The starting design was a helical minibinder of 90 residues, modelled with its third and fourth helices lying against a bacterial transcriptional regulator of the BadM/Rrf2 family. All structures and binding outcomes described here were computed, and none was measured.

Target sequence: MRITTRGRYALRATLALARLSMDGSPVSISRLSEKEQISSVFLEQIFFKLRKAGIVESIRGPGGGFKISQPLDQITIKNVLDAAGEGLVLSPCGNIKKSCSHLNDCISYAIWAEATELVNNFFSSMTLGSIIKKYSAQFDNNIASCKD

Starting design: GYRGVLEQLVREGRAILRARGPSLTKAEVLRIMAEVAAFLRQQARETGSARDRERFIEMAERVDFLAESVTPDNAEEKMAFMVEIFEDNA

Modelled complex:
Amino acid sequence: MRITTRGRYALRATLALARLSMDGSPVSISRLSEKEQISSVFLEQIFFKLRKAGIVESIRGPGGGFKISQPLDQITIKNVLDAAGEGLVLSPCGNIKKSCSHLNDCISYAIWAEATELVNNFFSSMTLGSIIKKYSAQFDNNIASCKD
Amino acid sequence: GYRGVLEQLVREGRAILRARGPSLTKAEVLRIMAEVAAFLRQQARETGSARDRERFIEMAERVDFLAESVTPDNAEEKMAFMVEIFEDNA
């Protein structure tokens, strides 16, 4: 299991939006596309999901774009990944089965469920605010994105 | 079905873009998007599949979302984005 391109791009775009819109100004899809080197149509699809999840809000009209809709410390990395459709489940079935036909299968599922919970808890402990603060010096030095 | 409807919309959208792409106005693209969203919502009402109903409604909402950012300067580009979204989800 790995984070897909969708999850990686959703996180990059949301972080870029959070940084660029800190002064309260909306940021256009085209500006985000240029900044992060992510296609505009892909960003449109991502931002549809982010707005539906309440993470971003759109500003209509000329000069419009997007802004983060909640305090940065209230938006976790898990929130962003979930909104983008990046379900982080290590178990093959993804759901808890009520029956176990074999002891080793049941034990294996339990191991994957524990690992899944650890990964989800890790991302739930990180917020957009905490990440921007933690890496503020790197953002000020204009660290290149990891698009490559 | 859902896939077939999206494939039909891709074909029709590509034909419009080939014939009129550079001449498409904001008003024309918004009219087309409104008609496509209404068509998708009608498909949601007509399907017997709860899953396809949800998919059609969501796709109509995506079209509405895209329409919010159409301008005179990006009308053709936004029309092309709509077609690409249908193709990606077919």

Binder helix 3 covered an aromatic patch edged with positive charge. Its F65 rested against target F47, F48, R51 and F66, while binder E58, E61 and R62 gathered around target F48. Salt bridges joined binder E61 to target K52 and binder E68 to target R51, and binder R62 lay near the like charge of target K49. Binder L66 touched target E44.

From helix 4, binder K78 paired with that same glutamate, and F81 lay across target S40, V41 and E44. Binder E84 touched target V41, while I85 leaned on target Q45 and D88 hydrogen-bonded to it.

The first variant carried E68K, and owing to this edit the predicted complex weakened greatly relative to the starting design. The glutamate on helix 3 had formed a salt bridge with target R51, and lysine brought a positive charge to that place. Repulsion is a likely cause, although the variant could not be placed reliably enough to read its contacts.

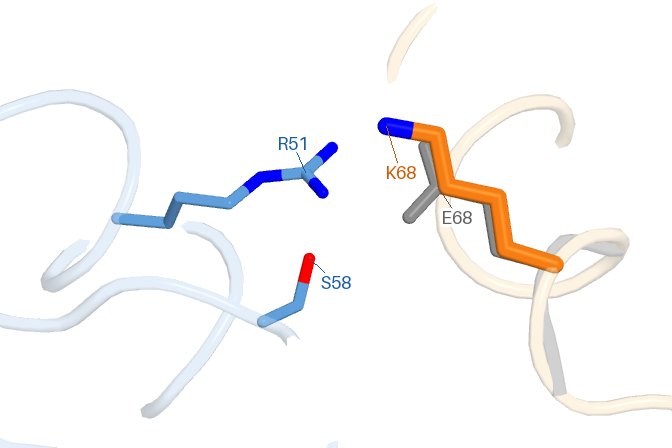
E68K is laid onto the earlier design's pose near target R51 and S58, with the old side chain in gray, the new one in orange and target residues in blue. Only one of the repeated predictions is pictured each time, with dashes for its possible hydrogen bonds; the text counts only contacts that most of the models share.

Scoring of I85L against the target placed it below the starting design in predicted binding. The isoleucine on helix 4 had rested against target Q45, and with leucine no dependable pose emerged. The two side chains are the same size but branch at different atoms, which suggests that shape mattered here.

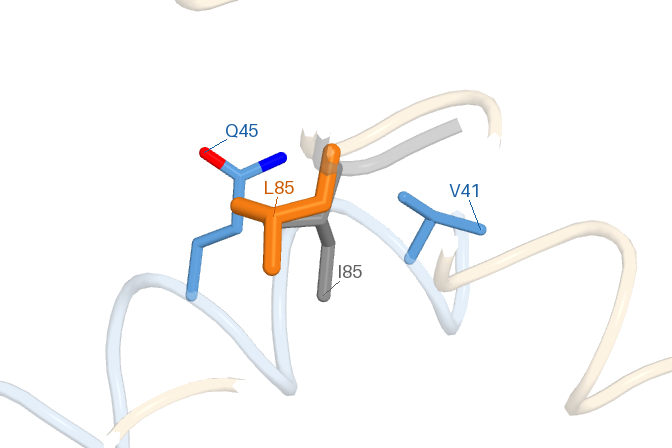
I85L is shown beside target V41 and Q45.

What E68S produced was much weaker predicted binding than the starting design had. Serine is too short and lacks the charge to replace the salt bridge to target R51, and the binder's placement became uncertain. Since serine introduces no repulsion, losing the glutamate appeared to be costly in itself.

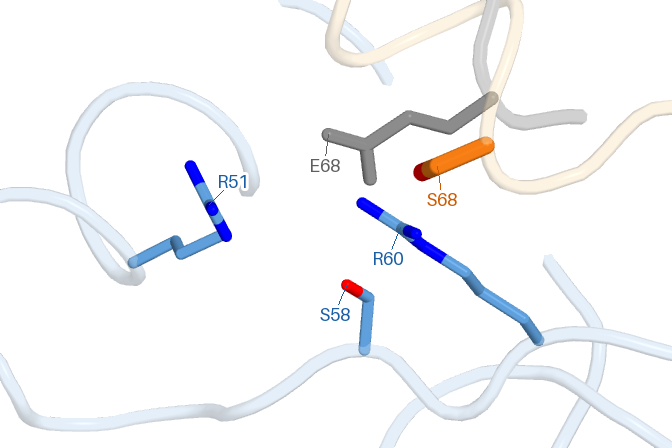
E68S is shown with target R51, S58 and R60.

The outcome of V36K for predicted engagement of the target was an improvement, and this variant became the best design so far. Position 36 lies on binder helix 2, where neither valine nor lysine made a consistent contact with the target. The contacts do not explain the gain, though an indirect effect on the binder's fold is possible.

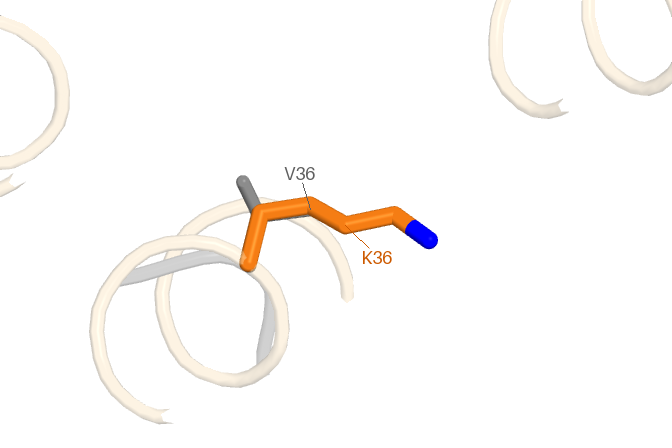
V36K is shown with no target residue close enough to be drawn.

F81I+E84I in the binder, when compared with the best design so far, produced tighter predicted binding, and both edits were carried forward with V36K. On helix 4, I81 stayed against target V41 and E44 but no longer reached S40 as the phenylalanine had. I84 kept the contact with target V41, offering that valine a hydrophobic neighbour in place of a charged one. This may have suited the site better, but the gain cannot be assigned to either edit alone.

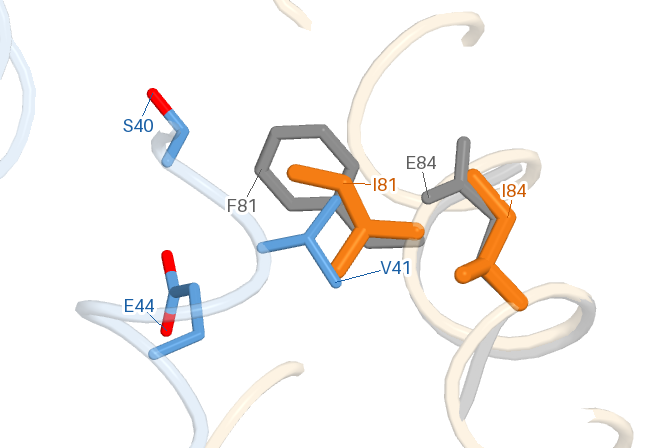
F81I+E84I is shown against target S40, V41 and E44.

The binder bearing E61I was predicted to underperform the best design so far by a wide margin. The glutamate on helix 3 had lain against target F48 and paired with target K52, whereas the variant had no trustworthy pose. Isoleucine removes a negative charge beside a basic surface and adds branching close to the backbone, and either change could have contributed.

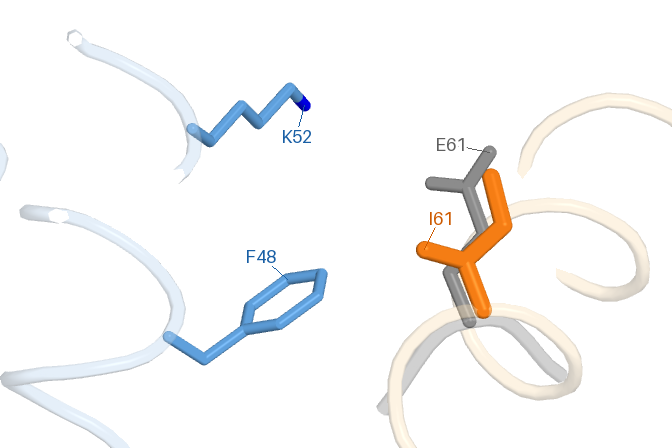
E61I is shown next to target F48 and K52.

With L66I, the modelled complex held together about as before, and the edit was not kept. The leucine on helix 3 had sat against target E44, which isoleucine only grazed. Loosening this contact at no evident cost suggests that it contributed little.

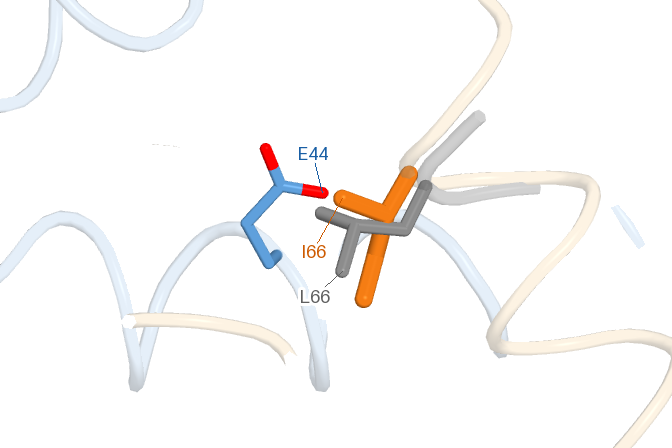
L66I is shown beside target E44.

Scoring of F65L put its predicted binding far below that of the best design so far. The phenylalanine on helix 3 had nestled among target F47, F48, R51 and F66, and the leucine variant could not be positioned with confidence. A flat ring can stack with other rings and lie against an arginine, so the smaller, aliphatic leucine was probably a poor fit for this patch.

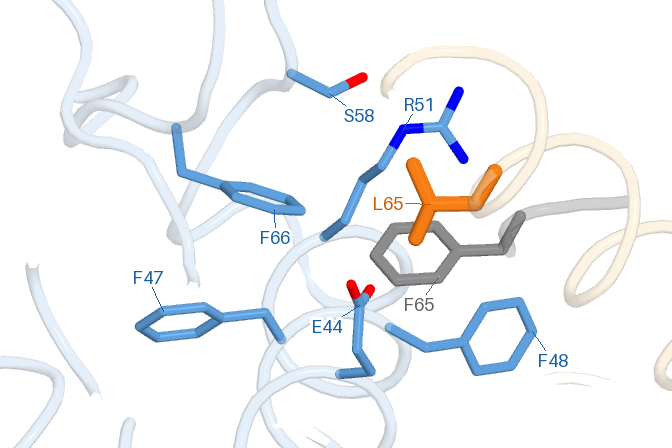
F65L is shown among target E44, F47, F48, R51, S58 and F66.

What I84Y produced, where the target was concerned, was weaker predicted binding. Tyrosine touched target V41 as isoleucine had, but a turn further along helix 4, binder D88 lost its hydrogen bond to target Q45. The bulky ring may have shifted how this end of the helix sat.

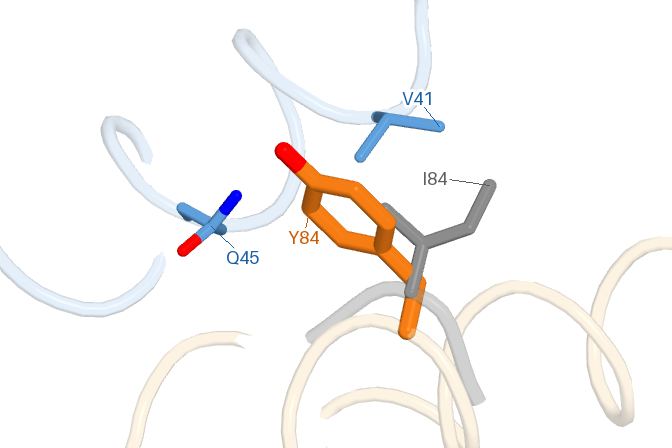
I84Y is shown with target V41 and Q45.

The outcome of R62M was a gain in predicted binding, and the edit joined the best design so far. The arginine on helix 3 had hydrogen-bonded to target Q45 and touched F48, but it also held a positive charge near target K49. Methionine lay along target E44, Q45 and F48 with no such conflict. Binder F65 now reached target E44 as well, and the hydrogen bond from binder D88 to target Q45 gave way to one from binder N89. Relief of repulsion and broader packing plausibly both helped.

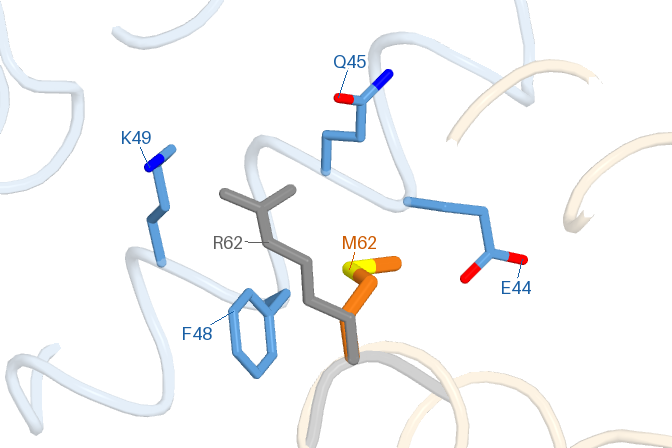
R62M is shown with target E44, Q45, F48 and K49.

E68Y, when compared with this new best design, produced far looser predicted binding. By this stage the binder's glutamate formed salt bridges with both target R51 and R60. Tyrosine rested against target S58 and R60 and hydrogen-bonded to R60, but these contacts apparently could not replace the charge pairing. Together with the lysine and serine variants, this pointed to a need for negative charge at position 68.

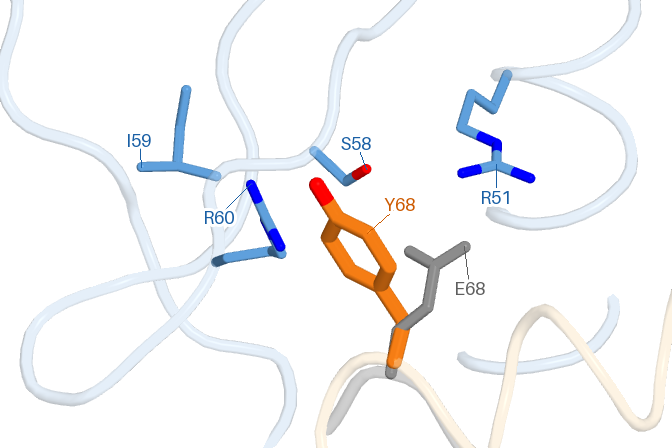
E68Y is shown near target R51, S58, I59 and R60.

The binder bearing F65L, this time with M62 in place, underperformed the best design so far in the predictions. Leucine kept contact with target F48, R51 and F66 but did not reach E44 or F47, and binder E58 came away from target F48. New hydrogen bonds from binder E68 to target S58 and from binder D88 to target Q45 did not make up the difference. The ring's wider coverage again seemed to matter.

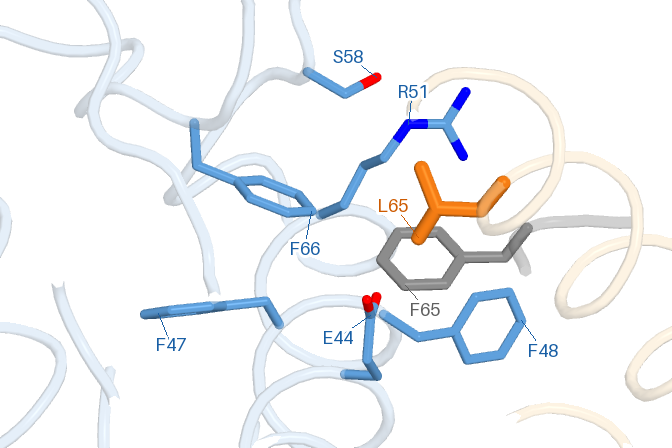
F65L is shown with target E44, F47, F48, R51, S58 and F66 around it.

With I84K, the predicted complex stayed about as strong as before, and isoleucine was retained. Lysine still touched target V41, presumably through the hydrocarbon part of its side chain. Position 84 thus accepted a flexible, charged residue, although it had earlier fared worse with tyrosine.

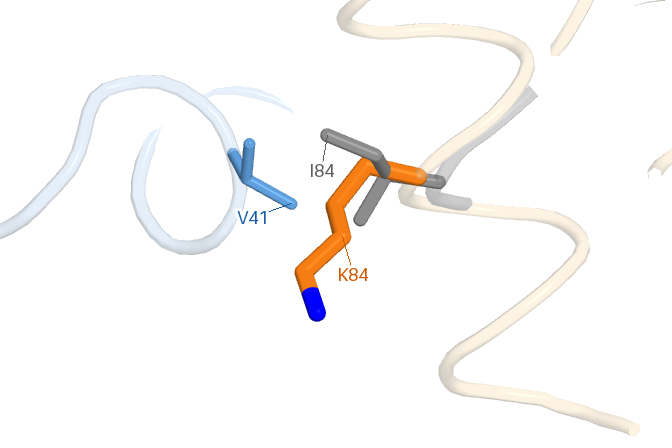
I84K is shown beside target V41.

Scoring of L66V placed it level with the best design so far in predicted binding, so leucine stayed. Like isoleucine before it, valine made only glancing contact with target E44. This supported the view that position 66 played a minor part in the interface.

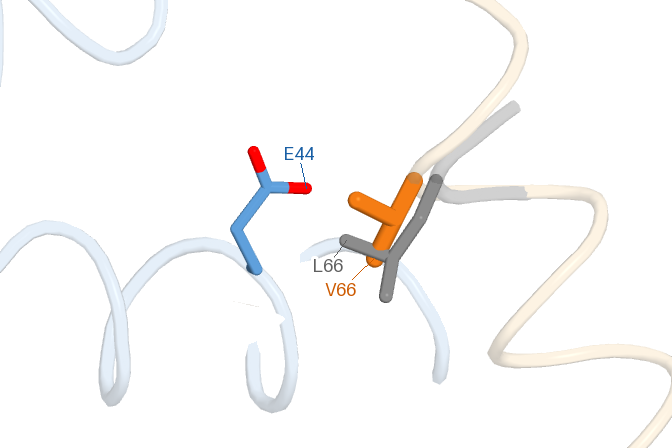
L66V is shown next to target E44.

What I85L produced, when tried on the updated design, was again weaker predicted binding. Leucine kept the contact with target Q45 and added one with target V41, but binder N89 lost its hydrogen bond to Q45. The different branching may have disturbed the polar pairing nearby, at a cost that the extra packing did not repay.

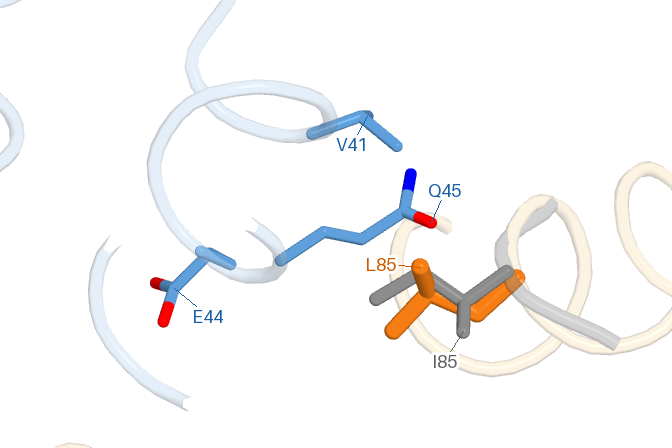
I85L is shown with target V41, E44 and Q45.

The outcome of R55K+I81N for predicted engagement was essentially no change, and neither edit was kept. Position 55 on helix 3 had no lasting target contact with either side chain. On helix 4, asparagine preserved the contact of I81 with target V41 and added a hydrogen bond to target S40. Binder E77 also bonded to S40, binder I85 reached V41, and binder D88 regained its bond to target Q45. The new polar contacts may only have offset the cost of shedding water, though the two edits were not tested separately.

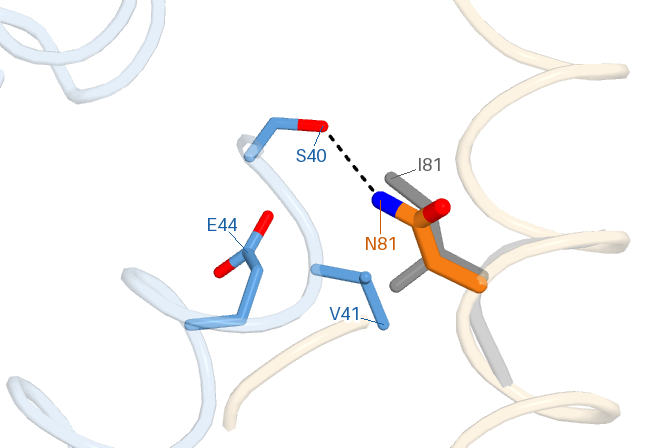
I81N is shown with target S40, V41 and E44.

E58D in the binder, when compared with the best design so far, produced equivalent predicted binding and was not adopted. Aspartate on helix 3 preserved both the contact with target F48 and the salt bridge that E58 by then made with target K52. The shorter acid apparently had enough reach.

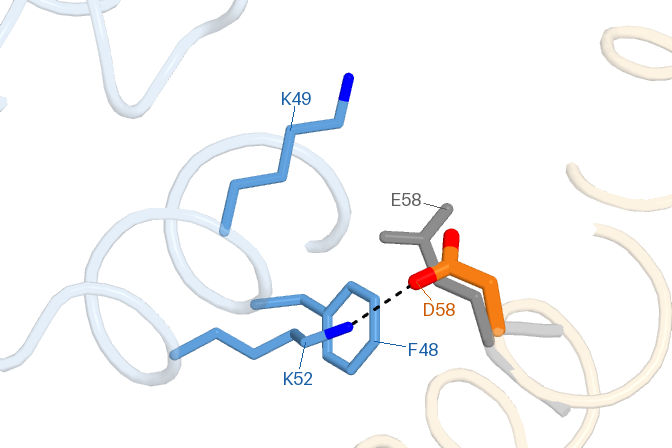
E58D is shown near target F48, K49 and K52.

The binder bearing E61D was predicted to perform like the best design so far, which kept its glutamate. Aspartate stayed against target F48 but lost the salt bridge to target K52. That bridge therefore looked dispensable in this design, perhaps because binder E58 also paired with K52. Its loss alone may not explain the earlier drop with E61I, where polarity or shape could have mattered.

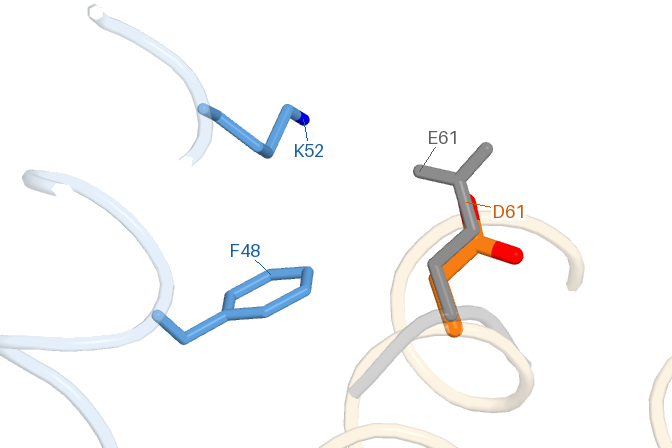
E61D is shown beside target F48 and K52.

With N89Q, the predicted strength of the complex remained much the same, and asparagine was retained. Both amides hydrogen-bonded to target Q45 from the end of binder helix 4, so the site seemed to tolerate the added length.

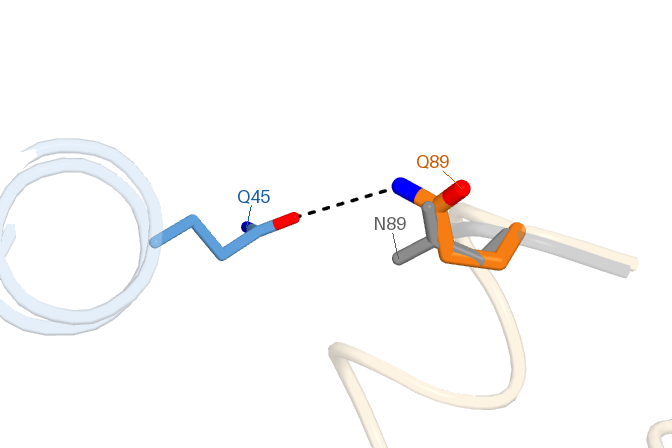
N89Q is shown next to target Q45.

The best design overall carried V36K+R62M+F81I+E84I. Its predicted binding was far better than that of the starting design, and its interface was modelled with confidence.

Final design: GYRGVLEQLVREGRAILRARGPSLTKAEVLRIMAEKAAFLRQQARETGSARDRERFIEMAEMVDFLAESVTPDNAEEKMAIMVIIFEDNA

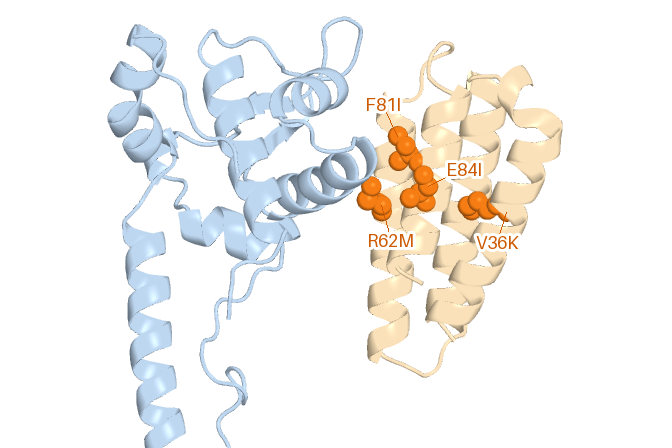
The whole final complex is shown with the target in pale blue, the binder in pale orange and the side chains that differ from the start as orange spheres.

Against this target, the predictions favored an interface anchored by binder positions 65 and 68. They preferred phenylalanine at 65, spread over target E44, F47, F48, R51 and F66, and glutamate at 68, paired with target R51 and R60. Beside target F48 and K49, they favored a neutral, flexible methionine over arginine at binder position 62. Acids of either length served at binder positions 58 and 61, near target F48 and K52.

On helix 4, the favored design set isoleucines at 81 and 84 against target V41, though both positions showed some tolerance for polar residues. Target Q45 was best met by isoleucine at 85, with either amide at 89. Binder K78 paired with target E44 but was never varied, position 66 accepted each aliphatic residue tried, and lysine at 36 helped for reasons the contacts did not reveal. The changes to avoid, according to the predictions, were removing the acid at 68, replacing the ring at 65 with leucine, and placing isoleucine at 61, tyrosine at 84 or leucine at 85.